How does a small helical protein hold on to a surface where greasy side chains sit among charges and hydroxyls? Covering the former is generally favorable, while burying the latter without a partner has a cost. That is the problem posed by this site on an RHS repeat-associated core domain protein from Acinetobacter. Nothing here has been tested at the bench: the structures and all effects on binding are a model's predictions.

The target: MSHDPIGLLGGENQFQYAPNPVEWGDLLGWARLNPSIIKTLDAQLQKLGINGKASGIYVFPSKLNNRKLKSSGLPKGTVRDYVGQAVDLRTRLMQHLRSDKLKMNDIPNISIGTCQEKDLNISEALIMSRKGGRDNLANVARPPNTGSLSTLDTSSMYRR

The starting design, a 64-residue minibinder: MREKRKKEMIEVFEKAQPGIKIFDLSPEELKKAFEDFLDSLNDEQFEKFYEYFKKIYPEYFKEQ

Folding the sequences together gives this model.
Amino acid sequence: MSHDPIGLLGGENQFQYAPNPVEWGDLLGWARLNPSIIKTLDAQLQKLGINGKASGIYVFPSKLNNRKLKSSGLPKGTVRDYVGQAVDLRTRLMQHLRSDKLKMNDIPNISIGTCQEKDLNISEALIMSRKGGRDNLANVARPPNTGSLSTLDTSSMYRR
Amino acid sequence: MREKRKKEMIEVFEKAQPGIKIFDLSPEELKKAFEDFLDSLNDEQFEKFYEYFKKIYPEYFKEQ
Repeated sequence: MSHDPIGLLGGENQFQYAPNPVEWGDLLGWARLNPSIIKTLDAQLQKLGINGKASGIYVFPSKLNNRKLKSSGLPKGTVRDYVGQAVDLRTRLMQHLRSDKLKMNDIPNISIGTCQEKDLNISEALIMSRKGGRDNLANVARPPNTGSLSTLDTSSMYRR
Repeated sequence: MREKRKKEMIEVFEKAQPGIKIFDLSPEELKKAFEDFLDSLNDEQFEKFYEYFKKIYPEYFKEQ
């Protein structure tokens, strides 16, 4: 039972096909998107001037979750803008389509603002503030990060 | 003090031109958006933001 010292030479190959099943699950998850949805997203991105990997801020309509509905008193089904940032805008928007947070019918309503990666946090904060802050958006609270602008709570502008 | 720091940050924002190509906003609209954002902060938030802003654009703050 000692024929594996040479089998461990495959160590140089093992990272190509990581033993982590999550990567295979991601491939299967991607295959579930209808190719027409992918083409529709890529057409919208091209219309917005996104022709390759780009970082920036995206905005699309999204339904409020139950926590936001309860705190706001707004009716179930209320829609507000969702504001997010990404180092790879296409990849992130694909993830939102897979999770059904972004609906196919809302692809034409996506707005994009490109910026450098170092500017993402400031750019996101500007857009969220311009839209009336987190309380006026579909976004949920993110975990605290003491150096991150995404954790700044601007909701005090809307307190009573 | 806060007004002095606010003016300082706006000047740095204009110089740094963070490269924000957001929704076809003009430089004047971006400056206005940044100014409105700063005015929306309470004093505690403003102080935290000022410290963060200096870390992001250190080349525009001589003492940093």

Each trial makes a pair of swaps in the binder and is compared with the parent sequence, the best design up to that point. Residues belong to the binder unless marked as the target's.

## Trial 1: Gly19 and Tyr57

What do Gly19Ile and Tyr57Trp do? Both are in loops: Gly19 grazes target Thr114 and Cys115, while Tyr57 rests on target Ile122 and hydrogen-bonds to target Asp119.

Prediction: The pair is predicted to be strongly deleterious. The model cannot place this binder reliably. Losing glycine's flexibility or tyrosine's hydroxyl could be responsible.

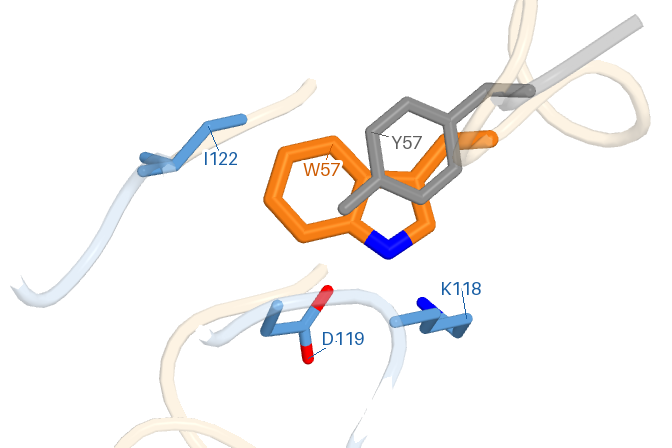
Tyr57Trp near target Lys118, Asp119 and Ile122, with the old side chain in gray, the new one in orange and target residues in blue. Throughout, dashed lines are the polar contacts of just the one model drawn; some don't hold up in repeat predictions, and the text doesn't count them.

## Trial 2: Phe34 and Phe49

What if two rings become charges, through Phe34Arg and Phe49Asp? Phe34, in helix 2, lies against target Leu126; Phe49, in helix 3, meets target Leu149 and Leu152.

Prediction: The variant is expected to be a stronger binder, and becomes the parent sequence. Arg34 still covers target Leu126. Asp49 keeps the contact with target Leu149 and hydrogen-bonds to both the backbone and side chain of target Ser150. A carboxylate may suit this polar spot better than a ring, though either swap could contribute.

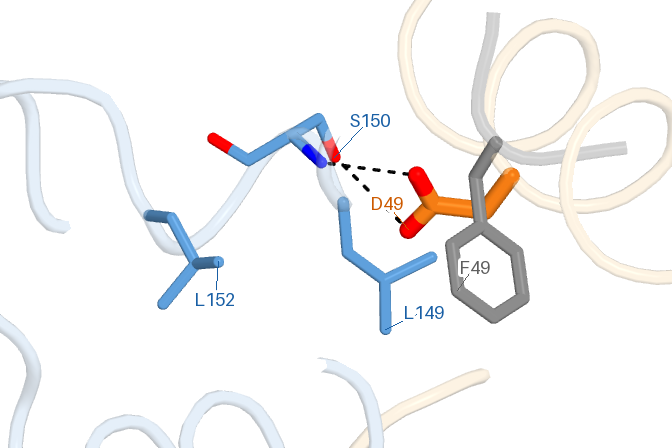
Phe49Asp beside target Leu149, Ser150 and Leu152.

## Trial 3: Phe37 and Ile56

How does the binder take Phe37Trp and Ile56Arg? From helix 2, Phe37 touches target Ala125, Leu126, Ser129 and Thr151. Ile56, in helix 3, leans on target Ile122.

Prediction: Predicted binding is sharply reduced. No dependable complex emerges; perhaps tryptophan is too bulky, or arginine is a poor neighbor for the target's isoleucine.

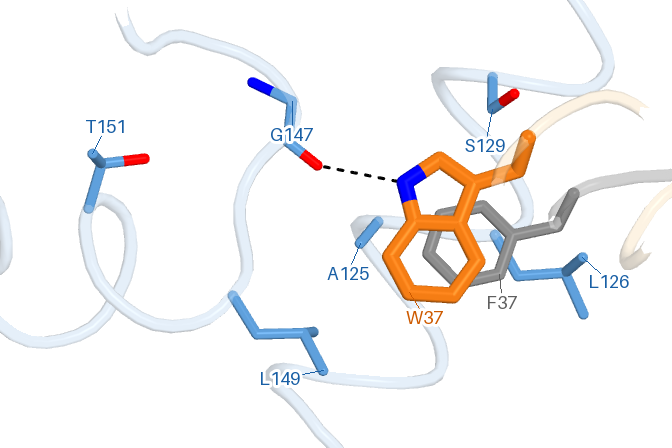
Phe37Trp with target Ala125, Leu126, Ser129 and Thr151.

## Trial 4: Phe37 and Lys48

What about Phe37Tyr with Lys48Arg? Phe37 sits against the target helix around Ala125, while Lys48, in helix 3, has no lasting partner on the target.

Prediction: This design is predicted to bind more tightly, and both swaps are kept. Tyr37 retains contact with target Ala125 and Ser129. Arg48 forms a salt bridge with target Asp153, touches target Ser150 and hydrogen-bonds to the backbone of target Asn145 and Ser148. Arginine's broad guanidinium group can serve several acceptors at once, a plausible source of the gain.

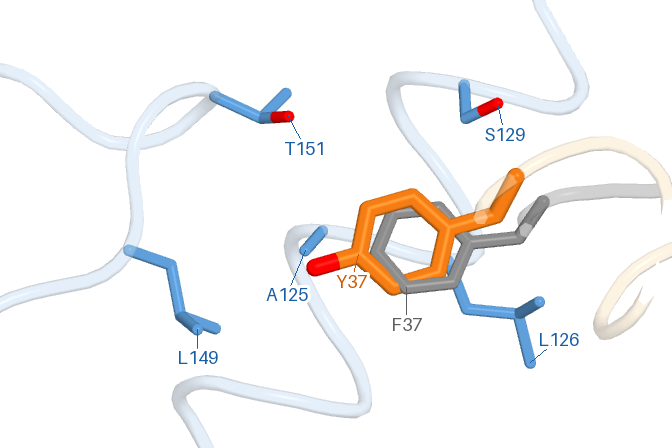
Phe37Tyr alongside target Ala125, Leu126 and Ser129.

## Trial 5: Phe13 and Lys21

What follows from Phe13Val and Lys21Gln? Phe13, in helix 1, covers target Ile122 and Leu126. Loop residue Lys21 shares a backbone hydrogen bond with target Thr114.

Prediction: A much weaker binder is expected. Gln21 preserves the backbone bond, but Val13 only brushes target Asp119. The lost hydrophobic cover is the likelier explanation.

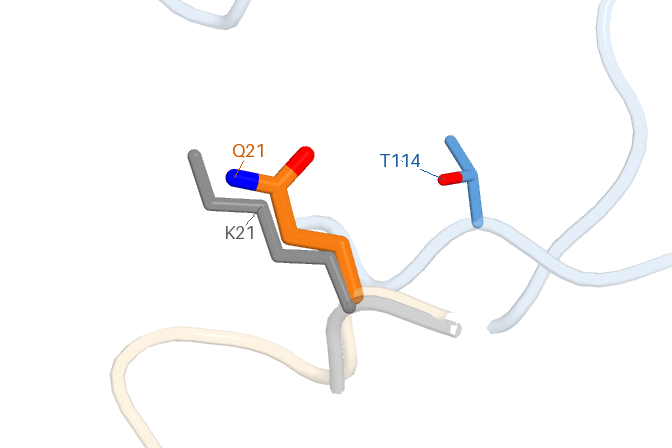
Lys21Gln next to target Thr114.

## Trial 6: Arg34 and Glu59

Do Arg34Lys and Glu59Met matter? Arg34 lies on target Leu126, and Glu59, in the final loop, forms a salt bridge with target Lys118.

Prediction: Predicted binding is reduced. Lys34 still reaches target Leu126, but uncharged Met59 loses the bridge, and Ile56 and Tyr57 also leave target Lys118. That end of the interface may have loosened.

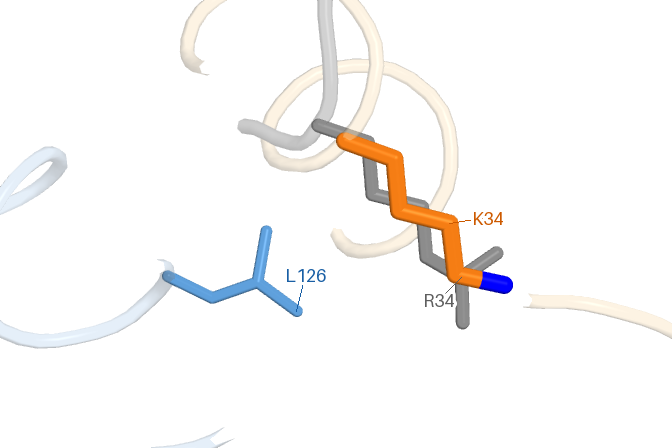
Arg34Lys beside target Leu126.

## Trial 7: Lys21 and Ser40

What is the effect of Lys21His and Ser40Lys? Lys21 bonds to target Thr114 through the backbone, and Ser40, in helix 2, just reaches target Ser129.

Prediction: The swaps are predicted to be beneficial, giving a new parent sequence. His21 gives up the backbone bond, but the longer Lys40 hydrogen-bonds to the backbone of target Ser129. Pro18 also settles against target Asp119 and Ile122, and the Gly19 backbone bonds to target Ser123. The gain could come from lysine's reach, the loop's new fit, or both.

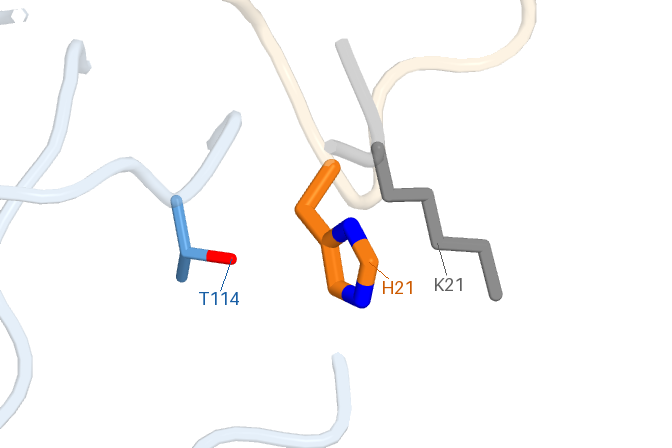
Lys21His next to target Thr114.

## Trial 8: Ile20 and Ala33

How do Ile20Leu and Ala33Met fare? Loop residue Ile20 now has no consistent target contact, while Ala33, in helix 2, skims target Leu126 and Arg130.

Prediction: The variant is predicted to bind more weakly. Both new side chains meet target Leu126, and Met33 also rests on target Arg130. However, Pro18 leaves target Ile122 and Gly19 loses its hydrogen bond, suggesting that the added contacts disturb the loop.

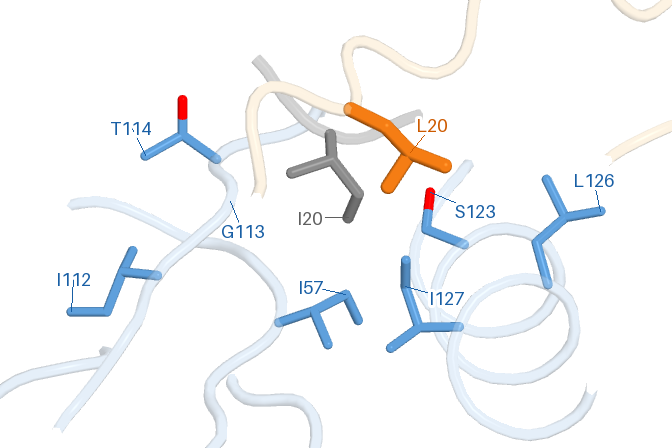
Ile20Leu among target Thr114, Ser123, Leu126 and Ile127.

## Trial 9: Gly19 and Leu25

What happens with Gly19Ser and Leu25Phe, both in the loop after helix 1? Gly19 holds target Ser123 through its backbone, and Leu25 lies along target Arg130.

Prediction: Together they are predicted to be highly deleterious. Phe25 extends to target Leu126 and Ile127, but Ser19 lacks glycine's hydrogen bond, and Pro18 and Lys40 also lose contacts. The loop may have little room for either larger residue.

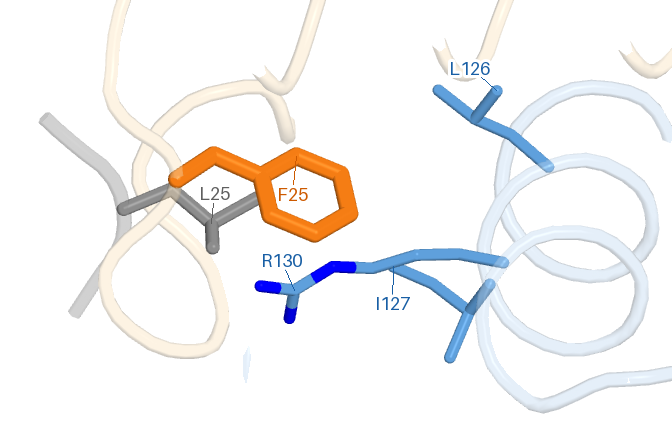
Leu25Phe with target Leu126, Ile127 and Arg130.

## Trial 10: Ile22 and Tyr52

What comes of Ile22Leu and Tyr52Asp? Loop residue Ile22 grazes target Gly113. Tyr52, in helix 3, hydrogen-bonds to target Asn121 and nestles against target Ile122, Ser148 and Leu149.

Prediction: Predicted binding drops steeply. Leu22 settles along target Ile112 to Thr114, but Asp52 engages nothing consistently. Aspartate is probably too short and polar to replace a ring that bridges the target's helix and loop.

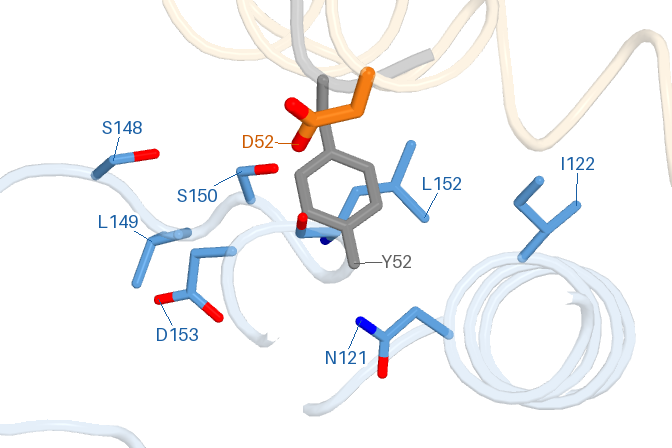
Tyr52Asp near target Asn121, Ile122, Ser148 and Leu149.

## Trial 11: Asp49 and Phe53

How does helix 3 respond to Asp49Glu and Phe53Glu? Asp49 hydrogen-bonds to target Ser150, while Phe53 spans target Ile122 and Leu149.

Prediction: This design is expected to be a far weaker binder. Neither glutamate holds on to the target, and Arg48 loses its salt bridge. An extra methylene may misplace the carboxylate at 49, and a charge at 53 is ill matched to hydrophobic partners.

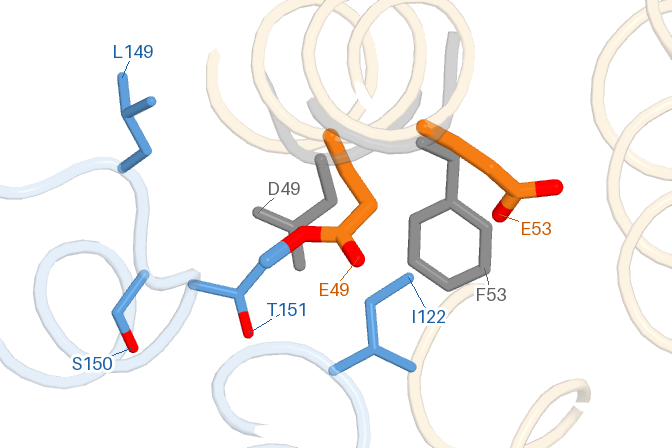
Asp49Glu and Phe53Glu with target Ile122, Leu149 and Ser150.

## Trial 12: Phe23 and Asp49

What do Phe23Tyr and Asp49Gly bring? Loop residue Phe23 tucks against target Val59, Ser111, Ile112, Gly113 and Ile127, and Asp49 engages target Leu149 and Ser150.

Prediction: Predicted binding is greatly reduced. The model finds no convincing arrangement for the complex. The added hydroxyl may not fit the pocket, while glycine removes the carboxylate and tends to destabilize helices.

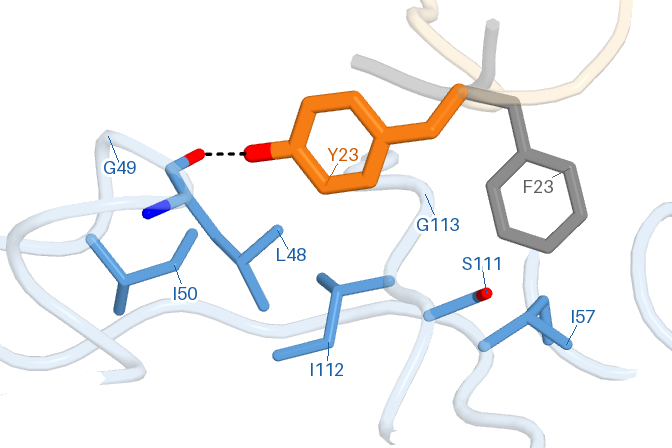
Phe23Tyr near target Ile57, Ser111, Ile112 and Gly113.

## Trial 13: Gly19 and Phe23

And Gly19Ser combined with Phe23Ala? Gly19 bonds to target Ser123, and Phe23 fills the largely hydrophobic pocket by the target's strands.

Prediction: The variant is predicted to bind much more weakly. Ala23 hardly reaches target Ser111 to Gly113, Ser19 has no regular partner, and Pro18 loses its contacts. An emptied pocket is a likely cost, though Gly19Ser may share the blame.

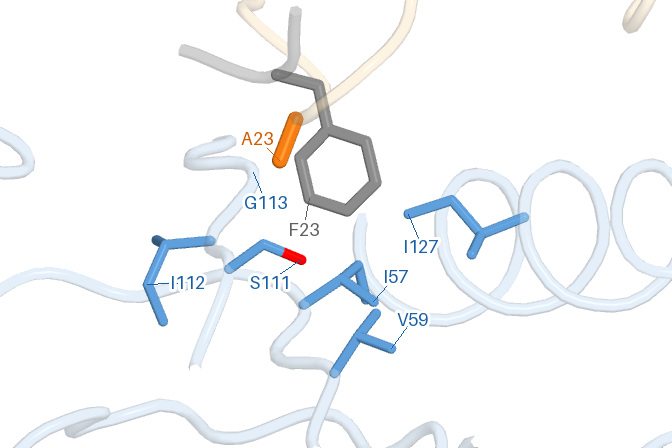
Phe23Ala with target Val59, Ser111, Ile112, Gly113 and Ile127.

## Trial 14: Gly19 and Gln45

Where do Gly19Val and Gln45Tyr lead? Gly19 has its backbone bond to target Ser123, while Gln45, in helix 3, touches target Ser150.

Prediction: A weaker binder is expected. Tyr45 adds contact with target Met157. Val19 bonds to the backbone of target Thr114 instead, and Pro18 leaves target Asp119 and Ile122. Every replacement of Gly19 has accompanied a predicted loss, hinting that the loop favors glycine, although none was made alone.

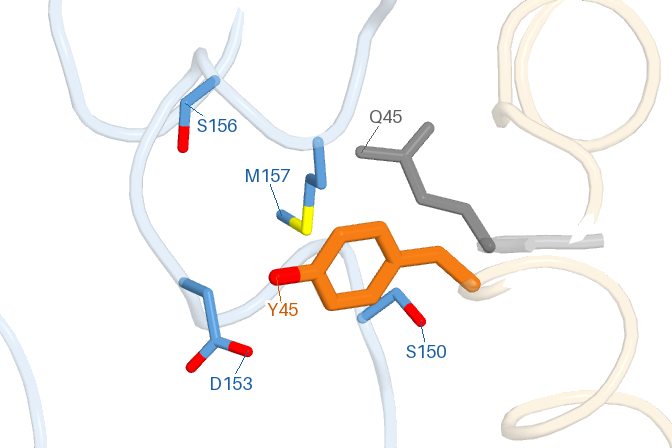
Gln45Tyr beside target Ser150, Asp153 and Met157.

## Trial 15: Glu44 and Tyr57

What changes with Glu44Leu and Tyr57Phe? Glu44, in helix 3, makes no persistent target contact. Tyr57 rests on target Lys118 and Ile122 and hydrogen-bonds to target Asp119.

Prediction: The combination is predicted to be severely deleterious. The binder's placement becomes uncertain. Phenylalanine, like tryptophan earlier, lacks the hydroxyl, so that group may be important, though an effect of Leu44 cannot be excluded.

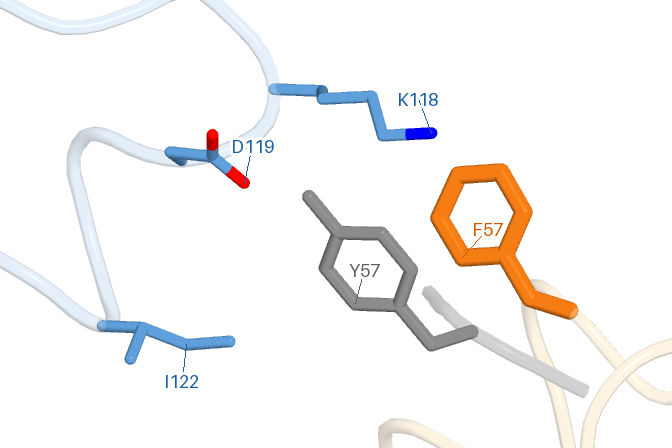
Tyr57Phe, with the variant laid onto the earlier design's pose, near target Lys118, Asp119 and Ile122.

## Trial 16: Leu30 and Lys55

What is the result of Leu30Ile and Lys55Arg? Leu30, in helix 2, and Lys55, in helix 3, make only glancing contact with target Leu126 and Gly147, respectively.

Prediction: Predicted binding is much reduced. Ile30 drifts from the target and Arg55 changes little, while Pro18, Gly19 and Tyr52 lose contacts. The swapped residues' own contacts do not explain so large a drop.

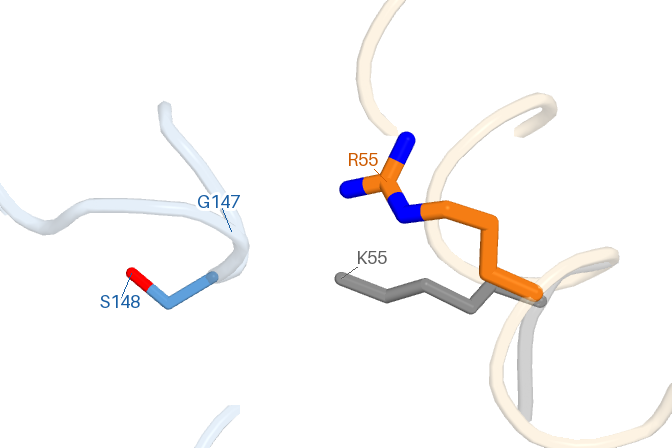
Lys55Arg near target Gly147 and Ser148.

## Trial 17: Ile20 and Gln45

How do Ile20Ser and Gln45Leu play out? Ile20 has no stable target partner, and Gln45 lies against target Ser150.

Prediction: The design is expected to be a substantially weaker binder. Ser20 remains unengaged, Leu45 turns to target Met157, and the binder sits differently. Arg48 loses its salt bridge and Asp49 its hydrogen bonds, which probably matters, though either swap could have caused the movement.

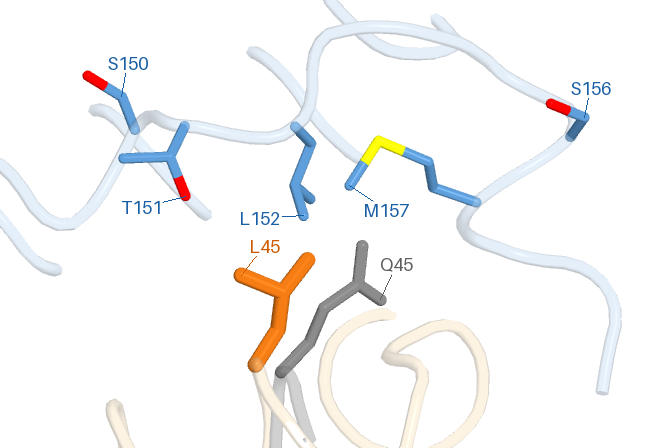
Gln45Leu with target Ser150, Leu152 and Met157.

## Trial 18: Gln17 and Pro18

What do the neighboring loop swaps Gln17Glu and Pro18Tyr do? Gln17 brushes target Asp119, and Pro18 sits on target Asp119 and Ile122.

Prediction: The variant is predicted to bind more weakly. Tyr18 touches target Ile122 and Leu126 and hydrogen-bonds to target Ser123, but Gly19 loses its own bond and Tyr52 some of its packing. Proline's rigidity may be missed, and Glu17, now out of contact, may be repelled by target Asp119.

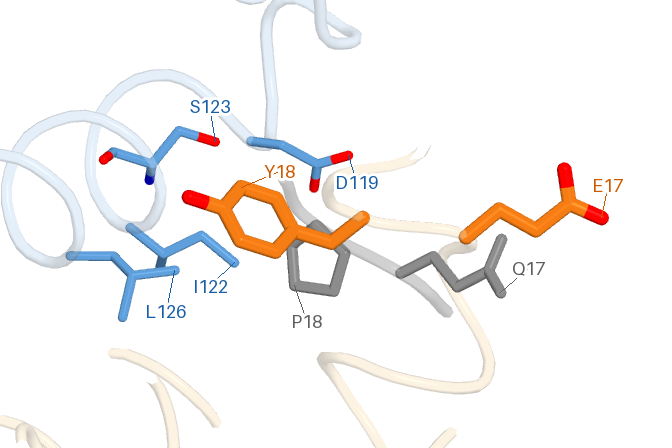
Pro18Tyr and Gln17Glu near target Asp119, Ile122, Ser123 and Leu126.

## What this target wants

The best design comes from trial 7 and carries Lys21His, Phe34Arg, Phe37Tyr, Ser40Lys, Lys48Arg and Phe49Asp. It is predicted to bind far more tightly than the starting design, with a confidently modelled interface.

Its sequence: MREKRKKEMIEVFEKAQPGIHIFDLSPEELKKAREDYLDKLNDEQFERDYEYFKKIYPEYFKEQ

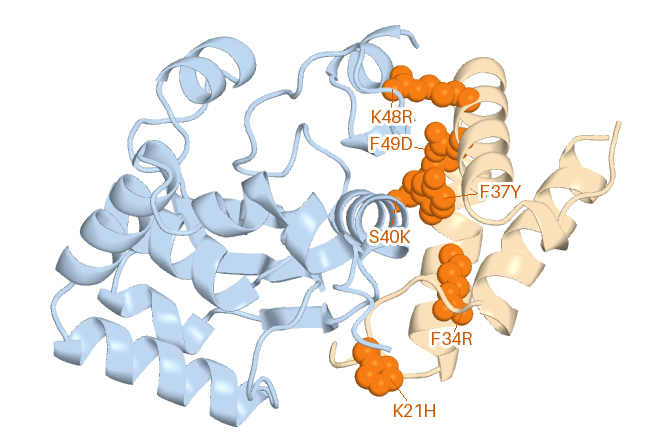
The final complex, with the target in pale blue, the binder in pale orange and side chains that differ from the start as orange spheres.

Because the swaps came in pairs, each position's role is an inference. The predictions favor aromatic cover for the target's hydrophobic patches: Phe23 in the pocket by target Val59 and Ile127, and Phe13, Tyr52, Phe53 and Tyr57 around target Ile122. The hydroxyls of Tyr52 and Tyr57 also suit target Asn121 and Asp119, while Tyr37 fits against target Ala125 and Ser129.

Around these rings, the predictions favor polar side chains of the right reach: a short acid at 49 for target Ser150, arginine at 48 for target Asp153, and lysine at 40 for the backbone of target Ser129. Arg34 can cover target Leu126, and Pro18 and Gly19 appear to seat the loop against the target helix.

They argue against shrinking the aromatic anchors or making them acidic, removing Tyr57's hydroxyl, replacing Gly19, and adding bulk that gains a local contact while displacing the loop or the hydrogen bonds around target Ser150.